# A nanobody against a DUF2170 family protein from Halomonas

The nanobody covered a mixed surface on this Halomonas DUF2170 family protein: strands with accessible backbone, one face of a helix and the loop following it, with acidic side chains among hydrophobic ones. All structures and outcomes described here were computed, and none was tested experimentally.

Target sequence: MTSITSIKNDIAEHVMWNLDLQHDCIRITNDDEIDVYLAHHGHQIIIESLLFESDAVIDSASLNDHILRTHQLLPLSSVGIKNIGGVDYYIAFGALSSTSSSQDIIHEIDVLMSNIPKFVSAYSDHIRVGEPA

Starting nanobody: QVQLQESGGGLVQAGGSLRLSCVASGRLSVYTVSVWFRQAPGKERKFVAAIFPDRTNYAESVKGRFTISRDNAKNTVHLQMNSLKPEDTAVYYCHSYNLSTRERYWGKGTQVTVSS

Predicted complex (target, then binder):
């Protein structure tokens, strides 16, 4: 019996993260202000976190090719593009079976959080850092 | 809510050096692009330098003379300005942009005046 509320309750007993239940997901925030969003979709649990908005990217075709060749080098997390509120973002994400244990879910979130600064640094050459957009 | 405060401006003779500092009231994150802009009287605000996270970019007019750096432990961004020219006279603004939240913050500016 896996519901988003029961997942939140199970995780909350074992972590120091801030957990905020929203309509369709849990917002999970660590001390470094990294947000991970956990959602349950049928047979899987998806966790995802923002990297940067697509409009900040100098040459998306070049970055996308680089991502496709390299994102698997970090454990348990993948990179994609998602439209959120009308804005395209590059995101890092992980997927687990909906039958995964609380310990597996916590481990996946922890790895995703640790991977965020690594992904941002790895792809920072493709980010426009001069003039504001 | 992040507040940015610049310091280190002043009057200096051509060829001299100044070091600007920008202290943030909140944590500078992995998502934060830190930028210096400058604005001369009657002119548009112009890009000077940026750092993200450890990569730097400079306007052509300041390359080799200015160095941007960031001290995350002190939530501070610096601009070391060497070989200053009268053309560098401007109000210098600290700017930060969070690539995750899209929030932008500006400091109040610090005056740099380079006399001939």
């Amino acid at each position: 019996m896996t519901s988003i509320t029961s997942i939140k309750n199970d995780i909350a007993e074992h972590v120091m993260w801030n957990l905020d239940l929203q309509h369709d997901c849990i917002r999970i925030t660590n001390d470094d202000e990294i947000d991970v969003y956990l959602a349950h979709h049928g047979h899987q649990i998806i966790i995802e976190s923002l990297l940067f908005e697509s409009d900040a990217v100098i040459d998306s075709a070049s970055l996308n090719d680089h991502i496709l060749r390299t994102h698997q080098l970090l454990p348990l997390s993948s990179v994609g593009i998602k439209n959120i509120g009308g804005v395209d973002y590059y995101i890092a994400f992980g997927a687990l079976s909906s039958t995964s244990s609380s310990q597996d879910i916590i481990h996946e979130i922890d790895v995703l959080m640790s991977n965020i600064p690594k992904f941002v640094s790895a792809y920072s050459d493709h980010i426009r850092v001069g003039e504001p957009a | 809510q992040v507040q940015l405060q610049e310091s280190g401006g002043g009057l200096v003779q051509a060829g001299g050096s100044l070091r600007l500092s920008c202290v943030a009231s909140g944590r500078l994150s992995v998502y934060t692009v830190s930028v210096w802009f400058r604005q001369a009287p009657g002119k548009e605000r112009k890009f000077v330098a940026a750092i993200f996270p450890d990569r730097t970019n400079y306007a052509e007019s300041v390359k080799g003379r200015f160095t941007i750096s960031r001290d995350n432990a002190k939530n501070t961004v610096h601009l070391q300005m060497n070989s200053l020219k009268p053309e560098d006279t401007a109000v210098y603004y600290c700017h930060s942009y969070n690539l995750s939240t899209r929030e932008r913050y500006w400091g109040k500016g610090t005056q740099v005046t380079v006399s001939s």

Numbering is sequential along each chain and follows no antibody scheme.

## 1. Ser100Ala

With Ser100Ala, predicted binding improved over the starting design. This CDR3 residue kept its backbone hydrogen bond to target Tyr89 and gained packing against target Leu50, while binder Arg102 reached target Val87. The added packing may have helped, and the variant became the running best.

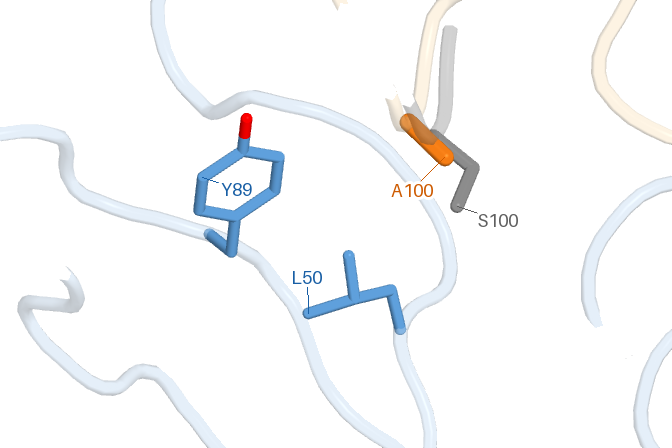
Ser100Ala beside target Leu50 and Tyr89, with the old side chain gray, the new one orange and target residues blue. Only one of the repeated predictions is pictured each time, with dashes for its possible hydrogen bonds; the text goes by what most predictions agree on, which may be fewer bonds.

## 2. Tyr31His/Val33Arg

The binder was altered by Tyr31His/Val33Arg in CDR1, and its modelled grip tightened. Histidine preserved the contacts with target Leu50 and Leu51 but gave up Ile116. Arginine, like valine, lay against target Val129, and its long polar side chain added a hydrogen bond to the target's Arg128 backbone. Elsewhere, binder Leu99 gained target Ala56, and the bond to target Tyr89 disappeared. Both substitutions were carried forward, their separate contributions unresolved.

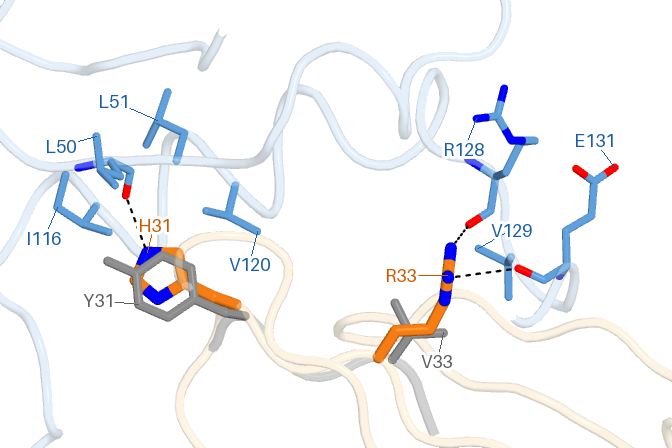
Tyr31His/Val33Arg with target Leu50, Leu51, Arg128 and Val129.

## 3. Ala100Ser

The Ala100Ser variant was predicted to bind about as well as the running best. Serine met target Leu50 just as alanine did, suggesting that either small residue sufficed in this background. Alanine stayed.

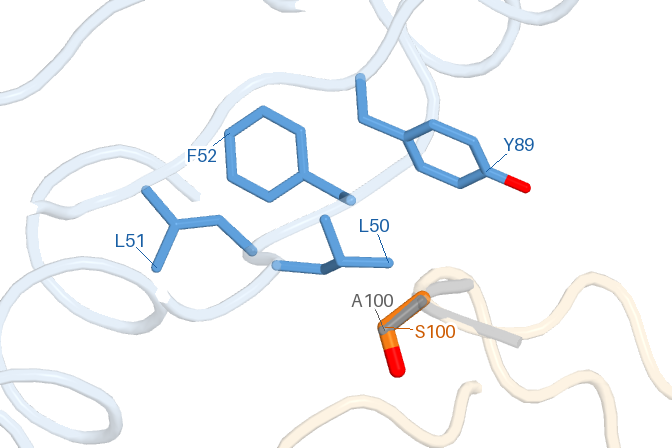
Ala100Ser near target Leu50 and Tyr89.

## 4. His31Tyr/Phe52Tyr

With His31Tyr/Phe52Tyr, predicted binding deteriorated sharply. Binder His31 had bonded to the target's Leu50 backbone, and binder Phe52, in CDR2, had rested on target Val120, Ser124 and Ile127. Both replacements added bulk, but the variant could not be placed reliably, leaving the cause uncertain. It was discarded.

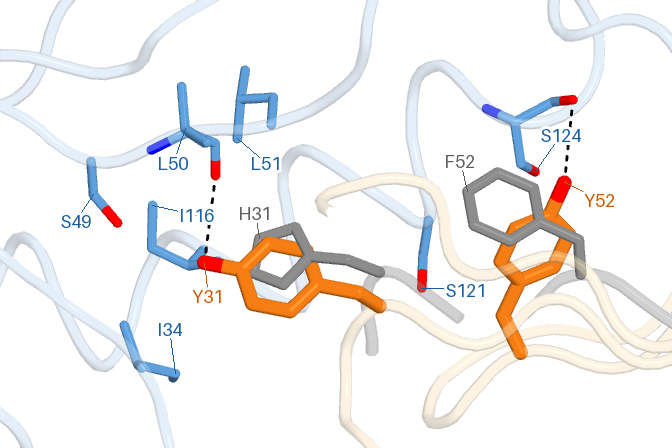
His31Tyr/Phe52Tyr with target Leu50, Leu51, Ser121 and Ser124.

## 5. Val30Ser

Val30Ser greatly loosened the binder's modelled grip. The CDR1 valine had covered Pro117 and Val120 on the target helix, a nonpolar patch that a small hydroxyl side chain probably suited poorly. No dependable binding arrangement emerged for serine, and valine remained.

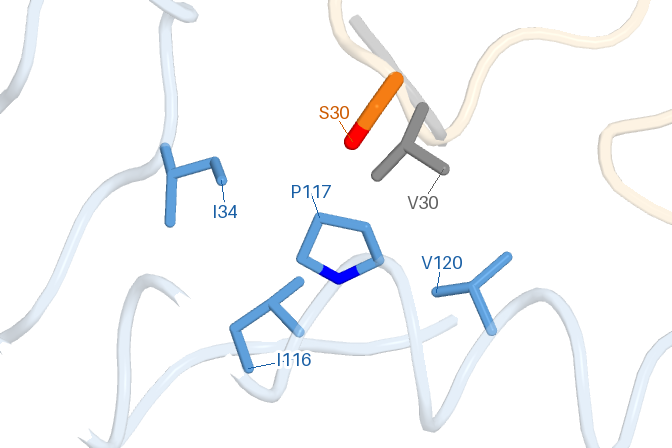
Val30Ser laid onto the earlier design's pose, near target Pro117 and Val120.

## 6. Ala50Pro/Ala100Ser

The Ala50Pro/Ala100Ser variant was computed to be a far weaker binder than the running best and was dropped. Binder Ala50, in CDR2, had touched target Val129, and binder Ala100 target Leu50; the new contacts could not be established. Since Ala100Ser alone had been neutral, proline was the likely cause, perhaps because it constrains the backbone and lacks an amide hydrogen.

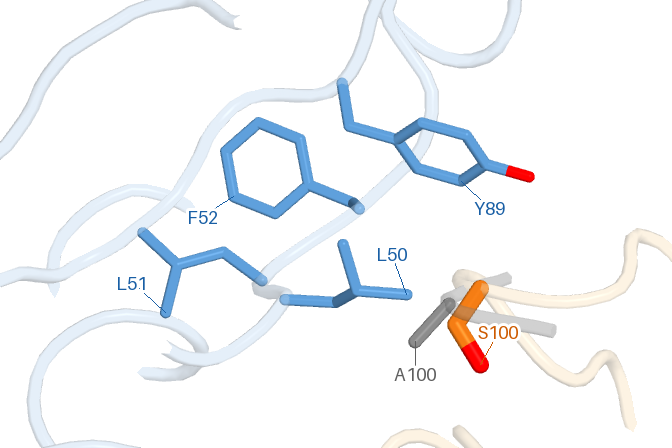
The Ala100Ser substitution near target Leu50 and Phe52.

## 7. Ile51Val

With Ile51Val, predicted binding was essentially unchanged. The CDR2 isoleucine had only grazed target Val129, and the shorter valine made no lasting contact, so little seemed at stake. Binder Ala100 also slipped off target Leu50. The substitution was not kept.

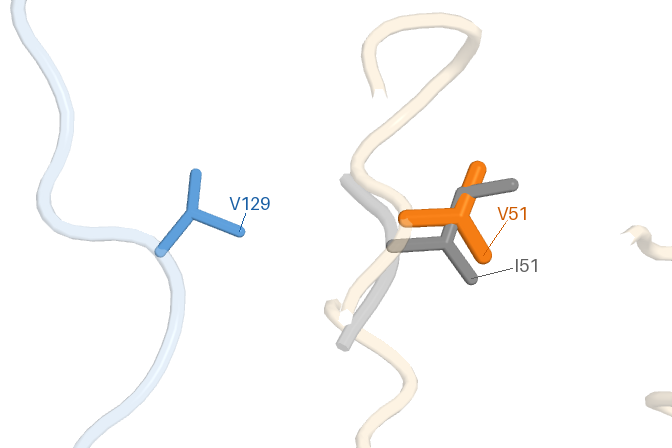
Ile51Val beside target Val129.

## 8. Arg55Tyr

The binder was altered by Arg55Tyr in CDR2, and its predicted hold loosened. Arginine had lain along target Ser124, Asp125 and Val129, forming a salt bridge with the aspartate. Tyrosine retained only packing against Asp125, and binder Leu99 lost target Ala56. The missing charge pair plausibly explained the decline, and arginine stayed.

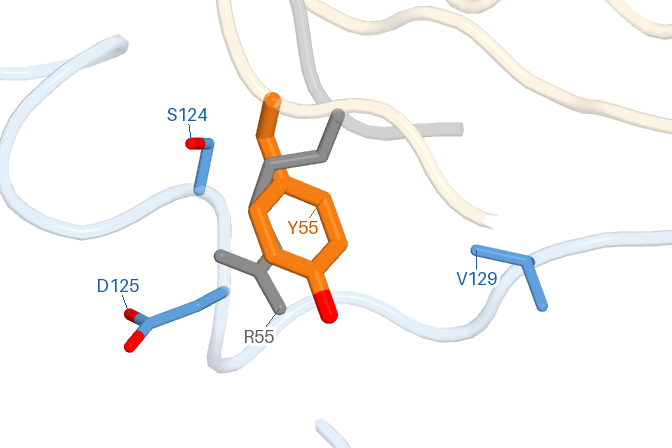
Arg55Tyr with target Ser124, Asp125 and Val129.

## 9. Asn57Trp/Tyr97Gln

The Asn57Trp/Tyr97Gln variant was modelled as roughly equivalent to the running best. In CDR2, tryptophan still touched target Val129 but lost asparagine's hydrogen bond to its backbone. In CDR3, glutamine's amide replaced the tyrosine hydroxyl as a partner for target Glu53. Binder Phe47 shifted from target Gly130 to Val129. Neither substitution was adopted.

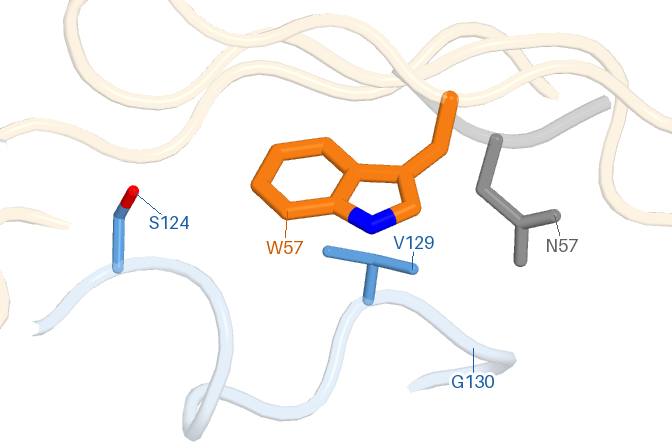
Asn57Trp near target Val129 and Gly130.

## 10. Pro53Asp

With Pro53Asp, predicted binding improved. The CDR2 proline had rested on target Val120, whereas aspartate lay against target Ser121 and Ser124 and hydrogen-bonded to the latter. A carboxylate accepts hydrogen bonds readily and probably suited this polar turn of the helix. The variant became the running best.

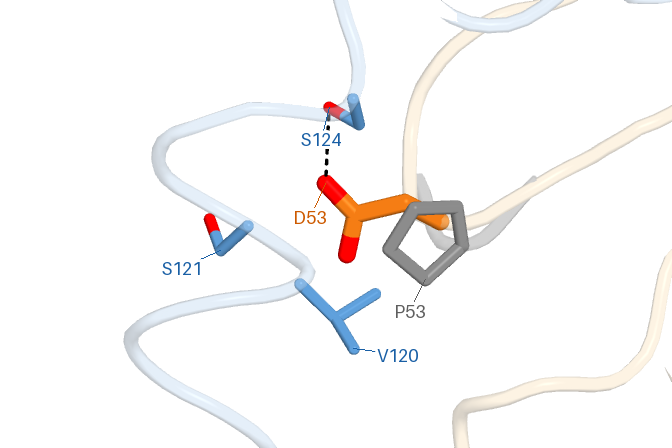
Pro53Asp with target Val120, Ser121 and Ser124.

## 11. Ala100Ser

Ala100Ser, applied to the new running best, left the modelled grip much as it was. Both small side chains again reached target Leu50, and the hydroxyl brought no further contact. Alanine was retained.

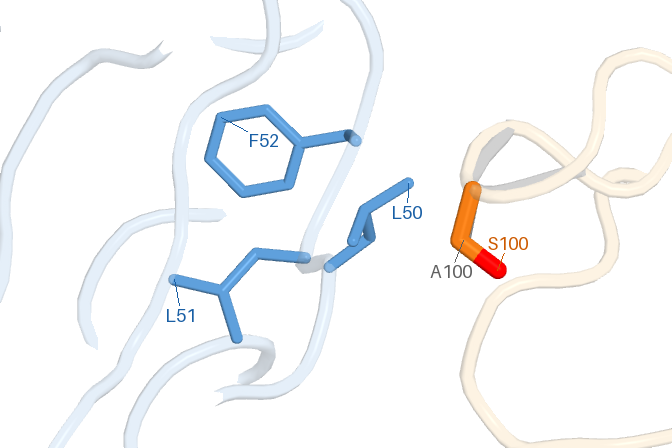
Ala100Ser beside target Leu50, Leu51 and Phe52.

## 12. Asp54Leu

The Asp54Leu variant was about equal to the running best in predicted affinity. The CDR2 aspartate had merely brushed target Ser124, and leucine found no stable partner. Binder Asn57 gained a hydrogen bond to the target's Gly130 backbone without evident benefit, and the variant was set aside.

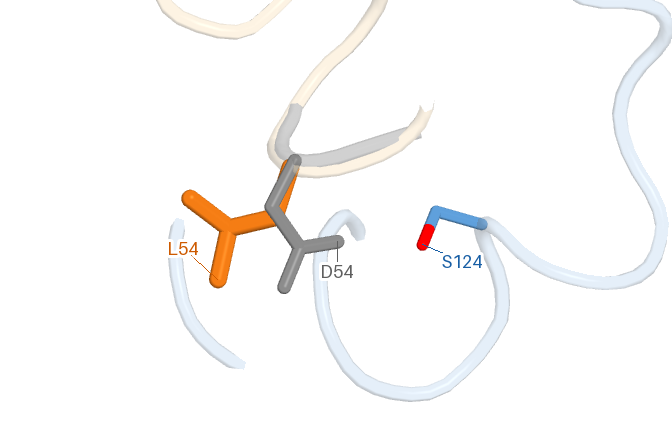
Asp54Leu near target Ser124.

## 13. His31Tyr

With His31Tyr alone, predicted binding deteriorated severely. Tyrosine kept the bond to the target's Leu50 backbone and the packing on its Leu51, and even regained target Ile116. However, binder Arg27, Leu99 and Ala100 lost target Glu33, Ala56 and Leu50, respectively.

The larger ring, although accommodated in the starting design, may here have displaced neighboring parts of CDR1 and CDR3. This substitution could by itself have explained round 4. Histidine stayed.

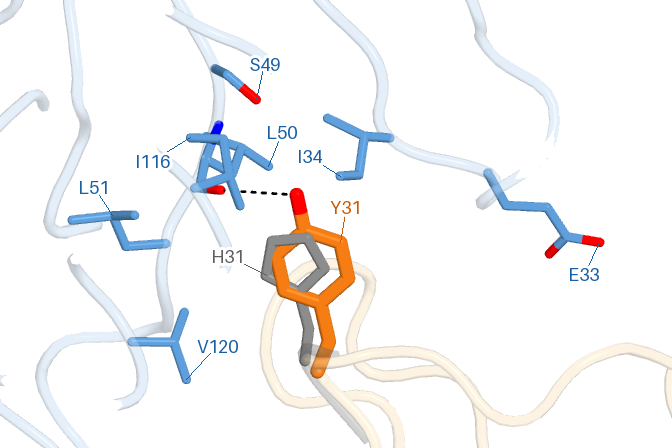
His31Tyr with target Glu33, Leu50, Leu51 and Ile116.

## 14. Thr56Leu

Thr56Leu kept the binder's computed hold about where it was. Both residues at this CDR2 position only skimmed target Val129, so the extra hydrophobic surface apparently went unused. Threonine remained.

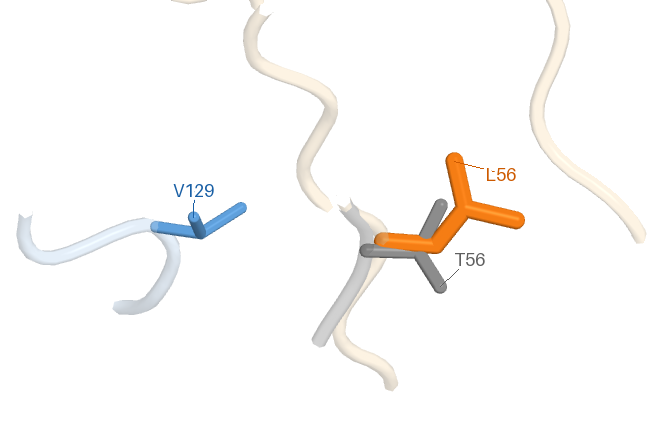
Thr56Leu beside target Val129.

## 15. Ile51Leu/Asp54Tyr

The Ile51Leu/Asp54Tyr variant was predicted to be a stronger binder than the running best and replaced it. Binder Leu51 stayed at the fringe of target Val129, while tyrosine exchanged aspartate's glancing contact with target Ser124 for a hydrogen bond to target Asp125. Binder Arg33 and Asn57 gained bonds to the target backbone at Val129 and Gly130, respectively, and binder Asp53 gained one to target Ser121.

Replacing a negative charge with a hydrogen-bond donor near an acidic residue was a plausible benefit, but neither substitution was tested alone.

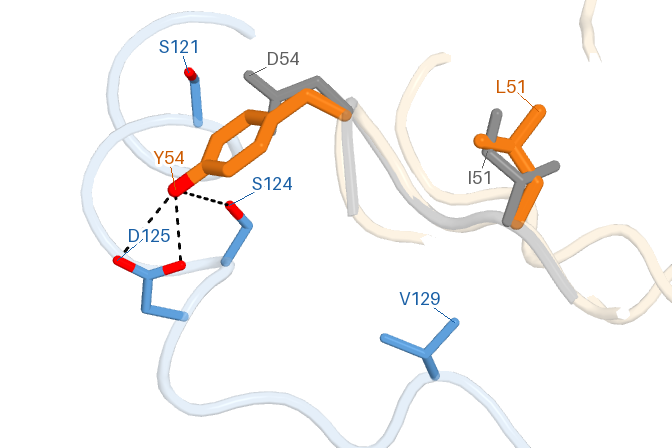
Ile51Leu/Asp54Tyr with target Ser121, Ser124, Asp125 and Val129.

## 16. Leu99Val/Ala100Met

With Leu99Val/Ala100Met in CDR3, predicted binding fell steeply. Valine preserved leucine's contacts with target Phe52, Glu53 and Ala56, while methionine extended from target Leu50 to Leu51. The hydrogen bond from binder His31 moved along the target backbone from Leu50 to Leu51, and binder Ser29 lost target Glu33. Methionine's bulk may have disturbed CDR1, although the pair was tested only together. Both were rejected.

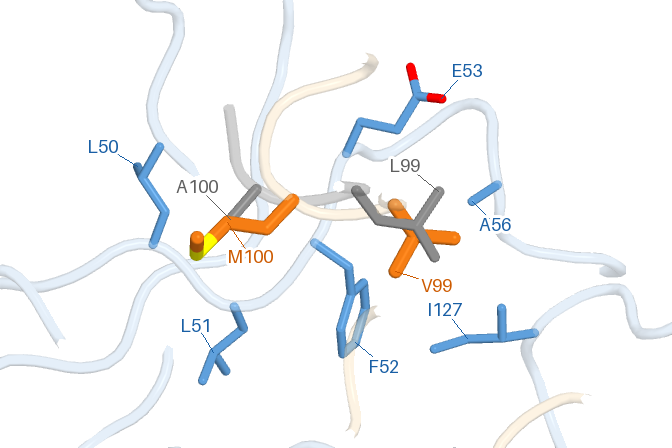
Leu99Val/Ala100Met with target Leu50, Leu51, Phe52 and Ala56.

## 17. Leu99Ile

The binder was altered by Leu99Ile, and its modelled grip held steady. Like leucine, isoleucine nestled against target Phe52 and Ala56 and formed a main-chain hydrogen bond with target Glu53, suggesting tolerance of different branching. Binder Asp53 lost target Ser121 at no apparent cost. Leucine stayed.

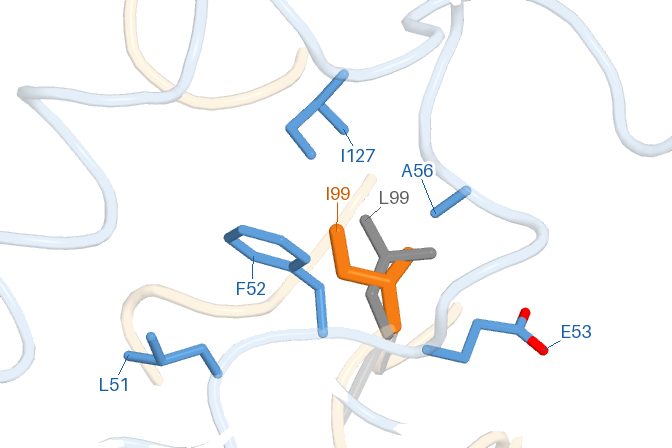
Leu99Ile near target Phe52, Glu53 and Ala56.

## 18. Val30Tyr

The Val30Tyr variant was predicted to bind more weakly than the running best. Tyrosine kept target Pro117 and added Ile34, but binder Ser29 lost target Glu33, and binder Asn57 its bond to target Gly130. The ring may have been too large to fit without shifting the nanobody, and valine was retained.

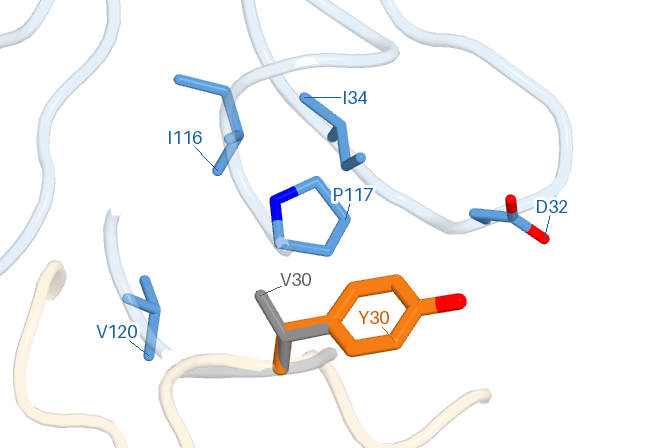
Val30Tyr with target Ile34 and Pro117.

## The resulting design

The overall best came from round 15 and carried Tyr31His/Val33Arg/Ile51Leu/Pro53Asp/Asp54Tyr/Ser100Ala. It was predicted to bind far better than the starting nanobody, with a confidently modelled interface.

Final sequence: QVQLQESGGGLVQAGGSLRLSCVASGRLSVHTRSVWFRQAPGKERKFVAALFDYRTNYAESVKGRFTISRDNAKNTVHLQMNSLKPEDTAVYYCHSYNLATRERYWGKGTQVTVSS

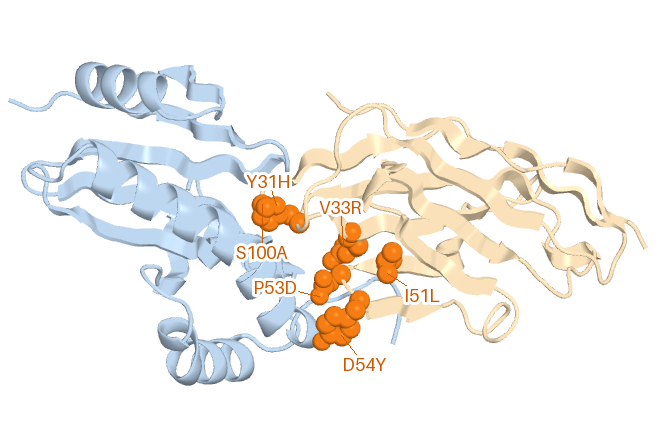
The final complex, with the target pale blue, the binder pale orange and side chains that differ from the start as orange spheres.

## What the target wants from a binder

Along the target's strands, the predictions favored histidine at binder position 31, bonded to the target's Leu50 backbone, with leucine or isoleucine at 99 and a small residue at 100. Against the helix, they favored a compact hydrophobic residue at binder position 30, the retained phenylalanine at 52 and a hydrogen-bond acceptor at 53. Tyrosine at 54 was favored together with leucine at 51.

In the best model, binder Arg27, Arg55 and Arg102 paired with target Asp32, Asp125 and Glu53, respectively, while binder Arg33 and Asn57 held the backbone of the loop after the helix.

The predictions argued against serine or tyrosine at binder position 30, tyrosine at 31 or 55, the Leu99Val/Ala100Met pair and probably proline at 50. Larger side chains were disfavored where their new local contacts came at the expense of established ones elsewhere.